# Redesigning a minibinder for a Sel1 repeat protein

The target is a Sel1 repeat family protein from Burkholderiaceae.

Target sequence: MNTSDSEILLKAEDALNSGNTRKAIKLLRPLIEKSDPAALFLYAHFSIPASETEVEFDERRIGILRSLNDLGYAPGVYELGICYEIGDLVERDQILSSALYKKAAELGYSKAKLRYGLDLYYGSNGIKTDETLGLAFIKQAADDNVEGAETQWNELKGT

Starting binder sequence: MKLLKKVKKQVKEVIDENPDDVDVVKPKLIELIESIVDEIFDDDDDDDDDDDDVSPRGSRRSKRLKDLYLEFKLLVFQAFNKFRKKK

The two are predicted to dock like this:
Amino acid sequence: MNTSDSEILLKAEDALNSGNTRKAIKLLRPLIEKSDPAALFLYAHFSIPASETEVEFDERRIGILRSLNDLGYAPGVYELGICYEIGDLVERDQILSSALYKKAAELGYSKAKLRYGLDLYYGSNGIKTDETLGLAFIKQAADDNVEGAETQWNELKGT
Amino acid sequence: MKLLKKVKKQVKEVIDENPDDVDVVKPKLIELIESIVDEIFDDDDDDDDDDDDVSPRGSRRSKRLKDLYLEFKLLVFQAFNKFRKKK
Repeated sequence: MNTSDSEILLKAEDALNSGNTRKAIKLLRPLIEKSDPAALFLYAHFSIPASETEVEFDERRIGILRSLNDLGYAPGVYELGICYEIGDLVERDQILSSALYKKAAELGYSKAKLRYGLDLYYGSNGIKTDETLGLAFIKQAADDNVEGAETQWNELKGT
Repeated sequence: MKLLKKVKKQVKEVIDENPDDVDVVKPKLIELIESIVDEIFDDDDDDDDDDDDVSPRGSRRSKRLKDLYLEFKLLVFQAFNKFRKKK
């Protein structure tokens, strides 16, 4: 029986958690070469300094996040949204950021439900305020146990 | 931190200047949130260096900026919600 892609991803995560980035790269390479979204996502978050400069890593990271957005991989869509919200790696674009949070939330990414819900509730990042829809997204994030979401839900639900 | 104290002061100033007008306070606080990004980038440093951290400096910076921006954004939202509830 061939080792499943899921087993390779778990071993790569274990290697990263142990600080062994060279083992993680070796495990991930076959999956990266076939554009596996989970492997690409892991690869966006580490490098070996002797292998690339920080500029080269930043360019690789944003390139991967854009590919994950094209593939519809929700964690990558969400993280690209954060990059646009603060202008990290890209020129700041708050409207695009909210659209990416919406996309990630619709793909089922619970952290994005909180971010998009707050933008709707308060009208931040250039989107039109919709408190009812915002509360609904915040409630979903709270039900999904997103950190801080229950506090936000309890604070806002009676307004 | 000095930036956190500055943000708290700016929030208070917006509210104190417009103590009864939710429609004026809200957009001013949104503008404050939008302006924090420039200050976070200017205040970037290596205070949290760890000898065992194998992450590239750019990745640690990105994570720190993300977390700090979210912290300030929620602080501003909380202040606005308290202001609105008093009305």

All structures and binding effects here are model predictions, so experiments might show something different.

## p.Pro56Arg, p.Arg57Ile and p.Arg84Lys

Together, these replacements are predicted to be neutral. In the binder's loop, Arg56 gains a backbone hydrogen bond with target Ser47, while in helix 3, position 57 switches from target Glu54 to Thr21. Further along that helix, Lys84 loses arginine's bonds to target Tyr121 and Glu131. Gains and losses may cancel, and the starting design remains the incumbent, the best so far.

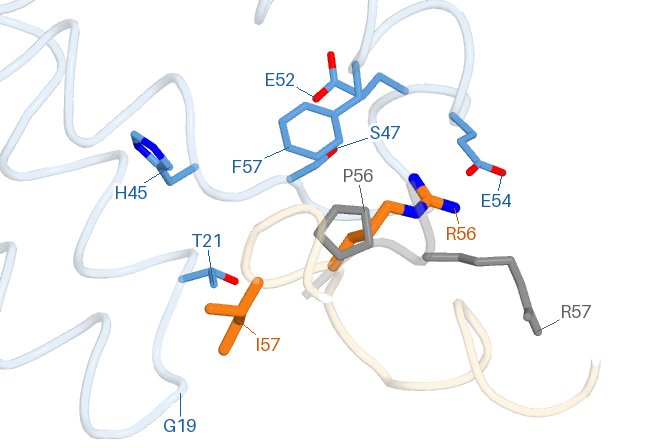
p.Pro56Arg and p.Arg57Ile (old side chains gray, new ones orange) beside target Thr21, Ser47, Glu54 and Phe57 (blue). In every panel, a dashed line is a polar contact in that particular model; the description keeps to bonds found in a majority of the models.

## p.Ile30Leu, p.Pro56Leu and p.Tyr69Glu

Computed binding goes down sharply, leaving no reliable pose. In the incumbent, Ile30 in helix 2 only grazes the target, Pro56 meets target Phe46 and Phe57, and Tyr69 in helix 3 lies against target Glu85 and Ile86. Glutamate at 69 might repel that acidic neighbor, although its effect is not isolated.

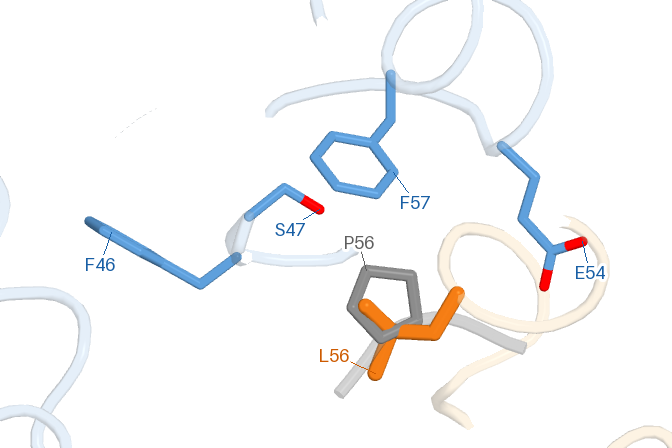
p.Pro56Leu, overlaid on the incumbent's pose, near target Phe46 and Phe57.

## p.Ser59Phe and p.Lys85Arg

The predicted effect of this helix 3 pair is positive. Serine at 59 contacts target Phe57, whereas the larger aromatic ring also reaches target His45 and Arg61. Arg85 trades lysine's hydrogen bond to the backbone of target Glu155 for a salt bridge with that residue. Fuller packing and charge pairing may both contribute, and this variant becomes the incumbent.

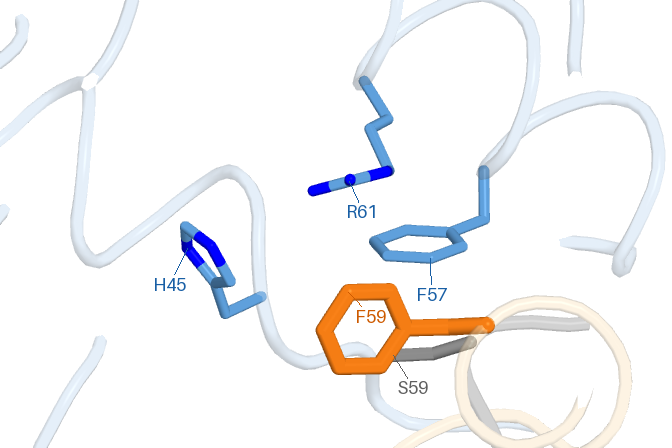
p.Ser59Phe with target His45, Phe57 and Arg61.

## p.Leu70Phe, p.Phe77Gln and p.Arg84Tyr

This variant is far inferior by the score and cannot be placed with confidence. Along the incumbent's helix 3, Leu70 contacts target Arg115, Phe77 rests on target Leu118 and Tyr122, and Arg84 pairs with target Glu131. Added bulk, lost hydrophobic surface and lost charge are all plausible causes.

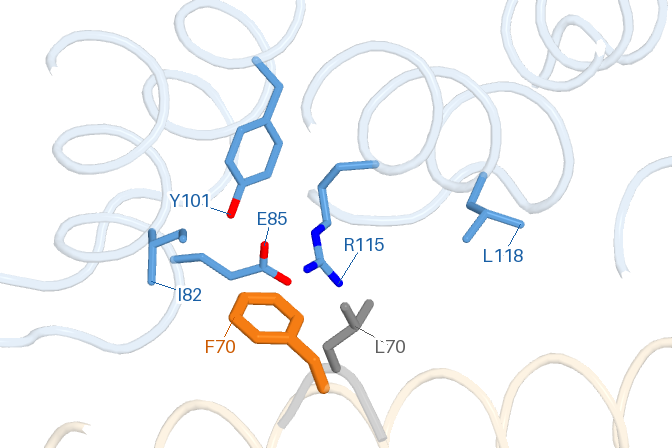
p.Leu70Phe with target Ile82, Arg115 and Leu118.

## p.Ile30His and p.Asn81Leu

The pair is predicted to be strongly deleterious, and no dependable complex emerges. Leucine cannot reproduce the side-chain hydrogen bonding of Asn81, which links helix 3 to target Tyr122. Histidine at 30 adds polarity near the same target residue. Either change could disturb this patch.

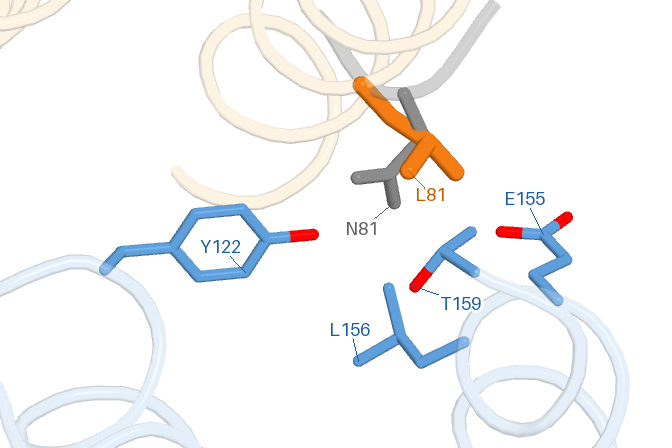
p.Asn81Leu with target Tyr122, Glu155 and Leu156.

## p.Arg57Leu and p.Tyr69Val

With these replacements, the binder is predicted to bind much more weakly, and its placement is uncertain. The incumbent's Arg57 only brushes target Glu54, so the likelier cost is at 69, where valine is probably too short to cover target Glu85 and Ile86 as tyrosine does.

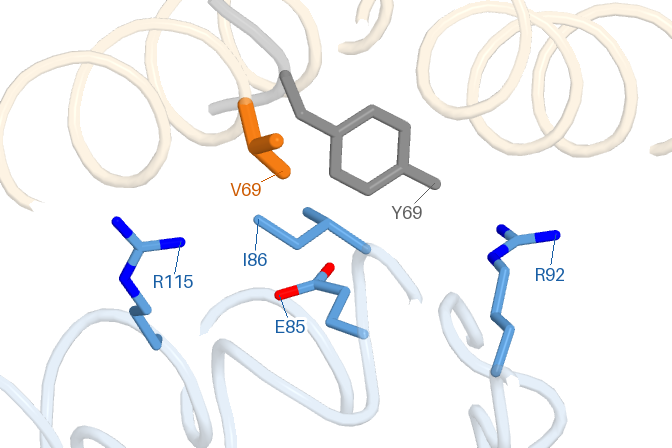
p.Tyr69Val with target Glu85, Ile86 and Arg92.

## p.Phe59Trp, p.Lys73Tyr and p.Leu74Val

The predicted effect is strongly negative, with no trustworthy pose. All three positions lie in helix 3. Neutral tyrosine cannot preserve Lys73's salt bridges to target Glu85 and Asp119. Tryptophan may also crowd the site around target Phe57, while valine shortens a side chain that contacts target Leu118 and Gln152.

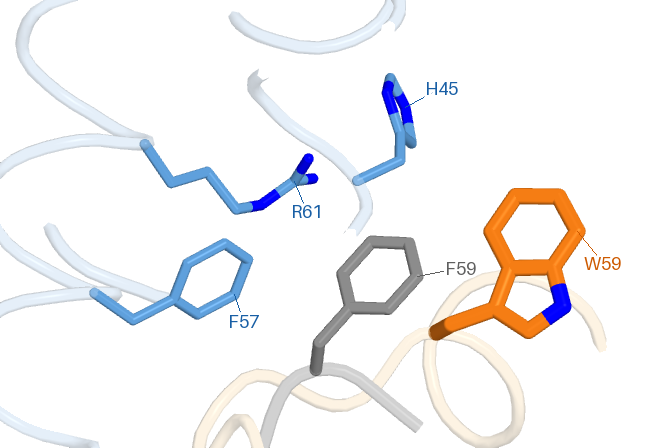
p.Phe59Trp, overlaid on the incumbent's pose, near target His45, Phe57 and Arg61.

## p.Phe41Gln and p.Gln78Leu

Here computed binding goes down steeply, and the binding geometry is unresolved. In the incumbent, Phe41 in helix 2 lies against target Ile86 and Asp88, whereas Gln78 in helix 3 scarcely reaches target Glu155. Losing the ring's packing without a compensating contact is one possible explanation.

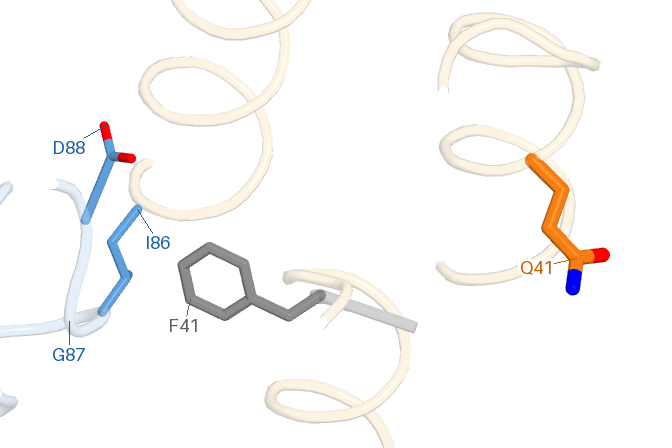
p.Phe41Gln, overlaid on the incumbent's pose, near target Ile86, Gly87 and Asp88.

## p.Glu34Met, p.Leu74Val and p.Phe80Val

This combination is predicted to be highly deleterious and yields no credible pose. Methionine removes a helix 2 charge beside target Arg92 and Gln94. In helix 3, the valines offer less surface to target Leu118, Gln152 and Tyr122, which may loosen the packing.

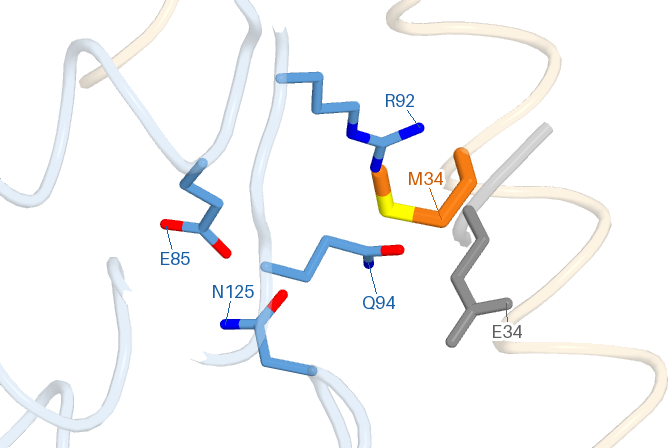
p.Glu34Met, overlaid on the incumbent's pose, near target Arg92 and Gln94.

## p.Ile30Leu, p.Glu34Ser and p.Leu65Asn

Computed binding goes up, and all three replacements enter the incumbent. Small, polar Ser34 keeps the backbone hydrogen bond to target Arg92 and adds hydrogen bonds to target Arg92 and Gln94. Leu30 settles against target Ser124, where isoleucine makes only glancing contacts nearby. Position 65 in helix 3 has no lasting target contact before or after. The new bonds are a plausible, though unisolated, source of the gain.

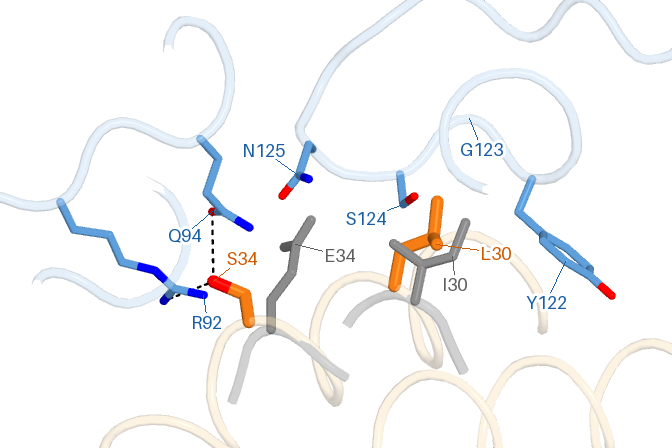
p.Glu34Ser and p.Ile30Leu with target Arg92, Gln94 and Ser124.

## p.Ser55Gly, p.Lys66Asp and p.Tyr69Glu

By the score, this variant is greatly inferior, and its pose is unreliable. The incumbent's loop residue Ser55 bonds to the backbone of target His45, Lys66 in helix 3 contacts target Ile82, and Tyr69 now hydrogen-bonds to target Glu85. New acids near that glutamate may be repelled, and glycine may loosen the loop.

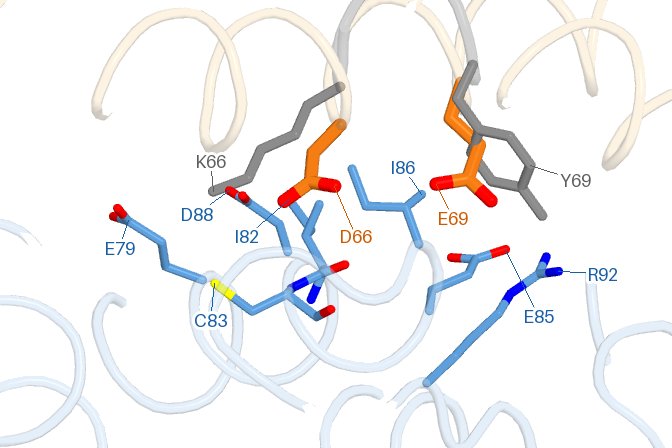
p.Lys66Asp and p.Tyr69Glu, overlaid on the incumbent's pose, near target Ile82, Glu85 and Ile86.

## p.Lys26Glu, p.Ser34Pro and p.Lys73Arg

The resulting binder is predicted to bind far more weakly, without a well-defined pose. Glutamate reverses the charge of Lys26, which ties helix 2 to target Tyr122 and Thr129. Proline removes Ser34's hydroxyl and may distort that helix. Arginine preserves the charge facing target Glu85 and Asp119, but its own effect cannot be separated.

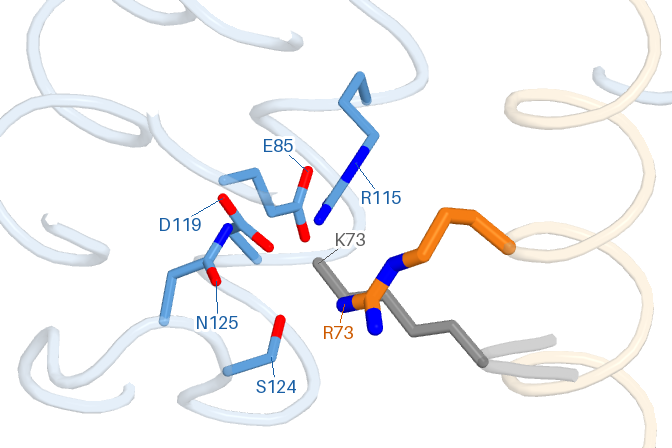
p.Lys73Arg with target Glu85, Arg115 and Asp119.

## p.Phe59Leu, p.Lys66Glu and p.Arg84Val

These replacements have a negative predicted effect. Leu59 retains contact with target His45 but loses target Phe57 and Arg61, and Val84 gives up the bonds to target Tyr121 and Glu131. Glu66 still meets target Ile82. The shorter reach at 59 and 84 probably contributes.

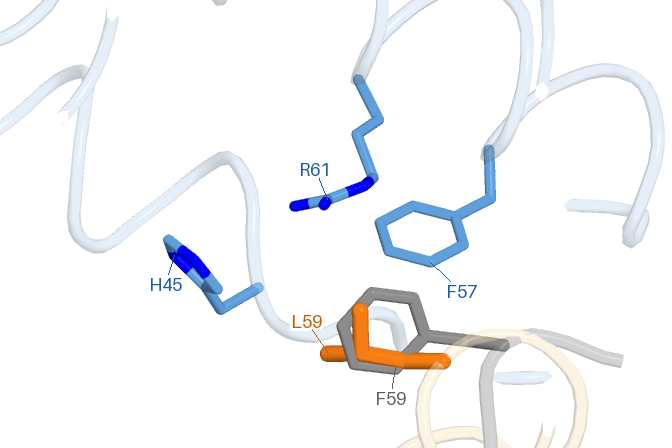
p.Phe59Leu with target His45, Phe57 and Arg61.

## p.Phe41Glu, p.Asp52Val and p.Lys66Asp

Computed binding goes down, and the pose shifts. Asp66 gains a salt bridge to target Arg115, but Glu41 keeps little of phenylalanine's contact with target Ile86. Loop position 52 makes no persistent contact in either form. A new salt bridge need not improve the whole interface.

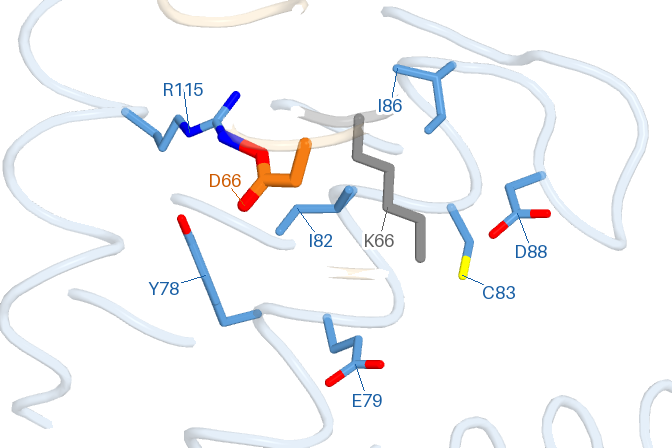
p.Lys66Asp with target Ile82, Ile86 and Arg115.

## p.Phe41Lys and p.Asp49Lys

This pair is predicted to be beneficial and is carried forward. Lys41 exchanges aromatic packing for hydrogen bonds to the backbone of target Ile86 and Gly87, a role suited to its long, amine-tipped side chain. Loop residue Lys49, like the aspartate before it, has no stable target contact, though its charge could act at a distance.

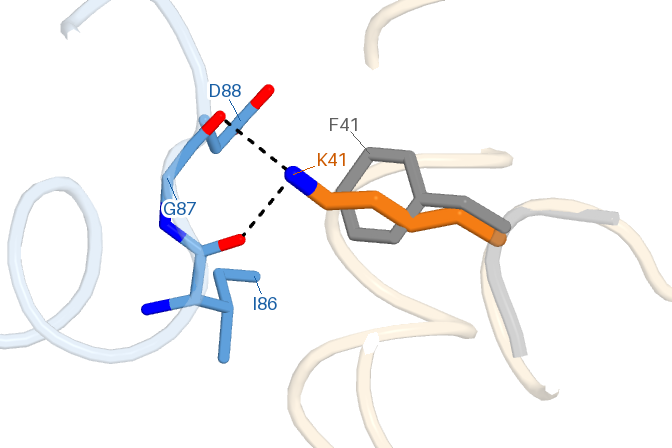
p.Phe41Lys with target Ile86, Gly87 and Asp88.

## p.Lys26His and p.Phe77Ile

The variant is inferior by the score. His26 keeps the contacts with target Tyr122 but loses the hydrogen bond to target Thr129, perhaps through shorter reach. Ile77 still touches target Leu118 and Tyr122, although it may cover them less fully than a ring does.

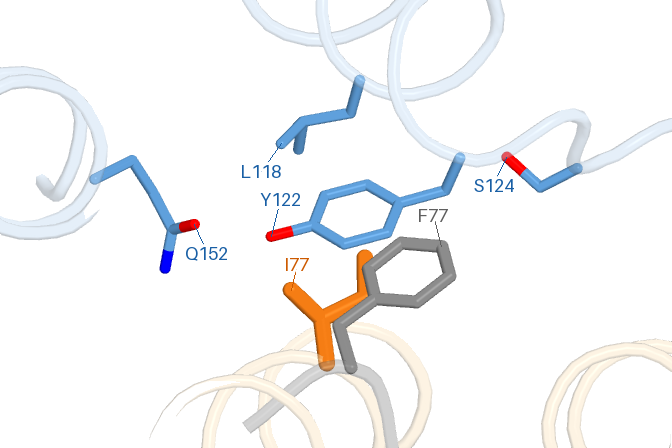
p.Phe77Ile with target Leu118 and Tyr122.

## p.Ile40Ser and p.Lys66Asp

A strongly negative effect is predicted. Asp66 again pairs with target Arg115, and again the pose shifts, this time losing contacts with target Thr129, Phe57 and Glu54. The salt bridge may pull the binder out of position. Position 40 makes no consistent target contact, but serine there could destabilize helix 2.

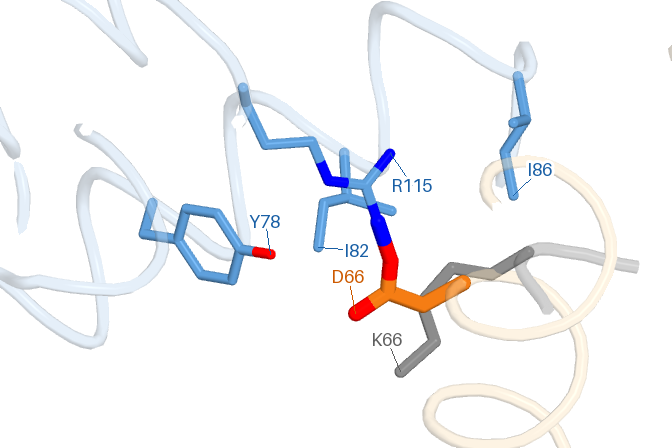
p.Lys66Asp with target Tyr78, Ile82 and Arg115.

## p.Ser34Phe, p.Phe77Tyr and p.Asn81Gly

This variant is predicted to bind more weakly. Tyr77 adds hydrogen bonds to target Asp119 and Ser124. However, Phe34 replaces serine's side-chain bonds to target Arg92 and Gln94 with packing, and Gly81 loses asparagine's bond to target Tyr122. These losses, with glycine's poor helix propensity, may outweigh the additions.

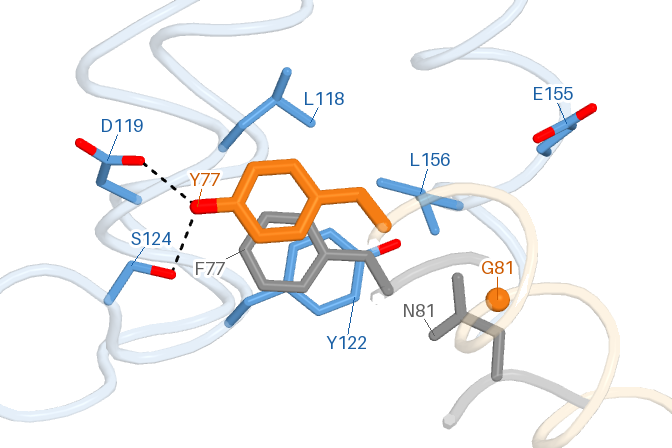
p.Phe77Tyr and p.Asn81Gly with target Asp119, Tyr122 and Ser124.

## The resulting design

The best design overall carries p.Ile30Leu, p.Glu34Ser, p.Phe41Lys, p.Asp49Lys, p.Ser59Phe, p.Leu65Asn and p.Lys85Arg. It is far superior to the start by the score, and its interface is predicted with confidence.

Final binder sequence: MKLLKKVKKQVKEVIDENPDDVDVVKPKLLELISSIVDEIKDDDDDDDKDDDDVSPRGFRRSKRNKDLYLEFKLLVFQAFNKFRRKK

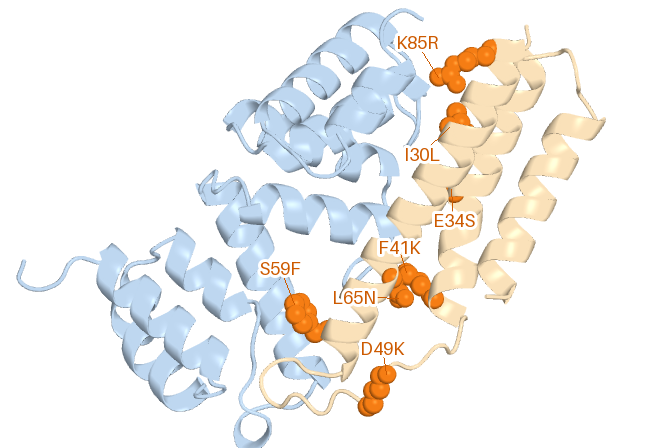
The final complex, with the target pale blue, the binder pale orange and the replaced side chains as orange spheres.

## What this target wants from a binder

The predictions favor a helix 3 that combines broad packing with complementary charges. Its aromatic side chains are Phe59 against target His45, Phe57 and Arg61, Tyr69 against target Glu85 and Ile86, and Phe77 and Phe80 against target Tyr122. Its basic residues Lys73, Arg84 and Arg85 pair with the target's Glu85 and Asp119, Glu131, and Glu155, respectively.

On helix 2, the predictions favor hydrogen-bond donors of suitable length: lysine at 26 for target Tyr122 and Thr129, serine at 34 for target Arg92 and Gln94, and lysine at 41 for the target backbone at Ile86 and Gly87.

They disfavor variants with acids at binder positions 26, 41, 66 or 69, smaller side chains at the aromatic positions of helix 3, or proline or glycine introduced into the contacting helices. Because every variant combines replacements, each single-position preference remains an inference.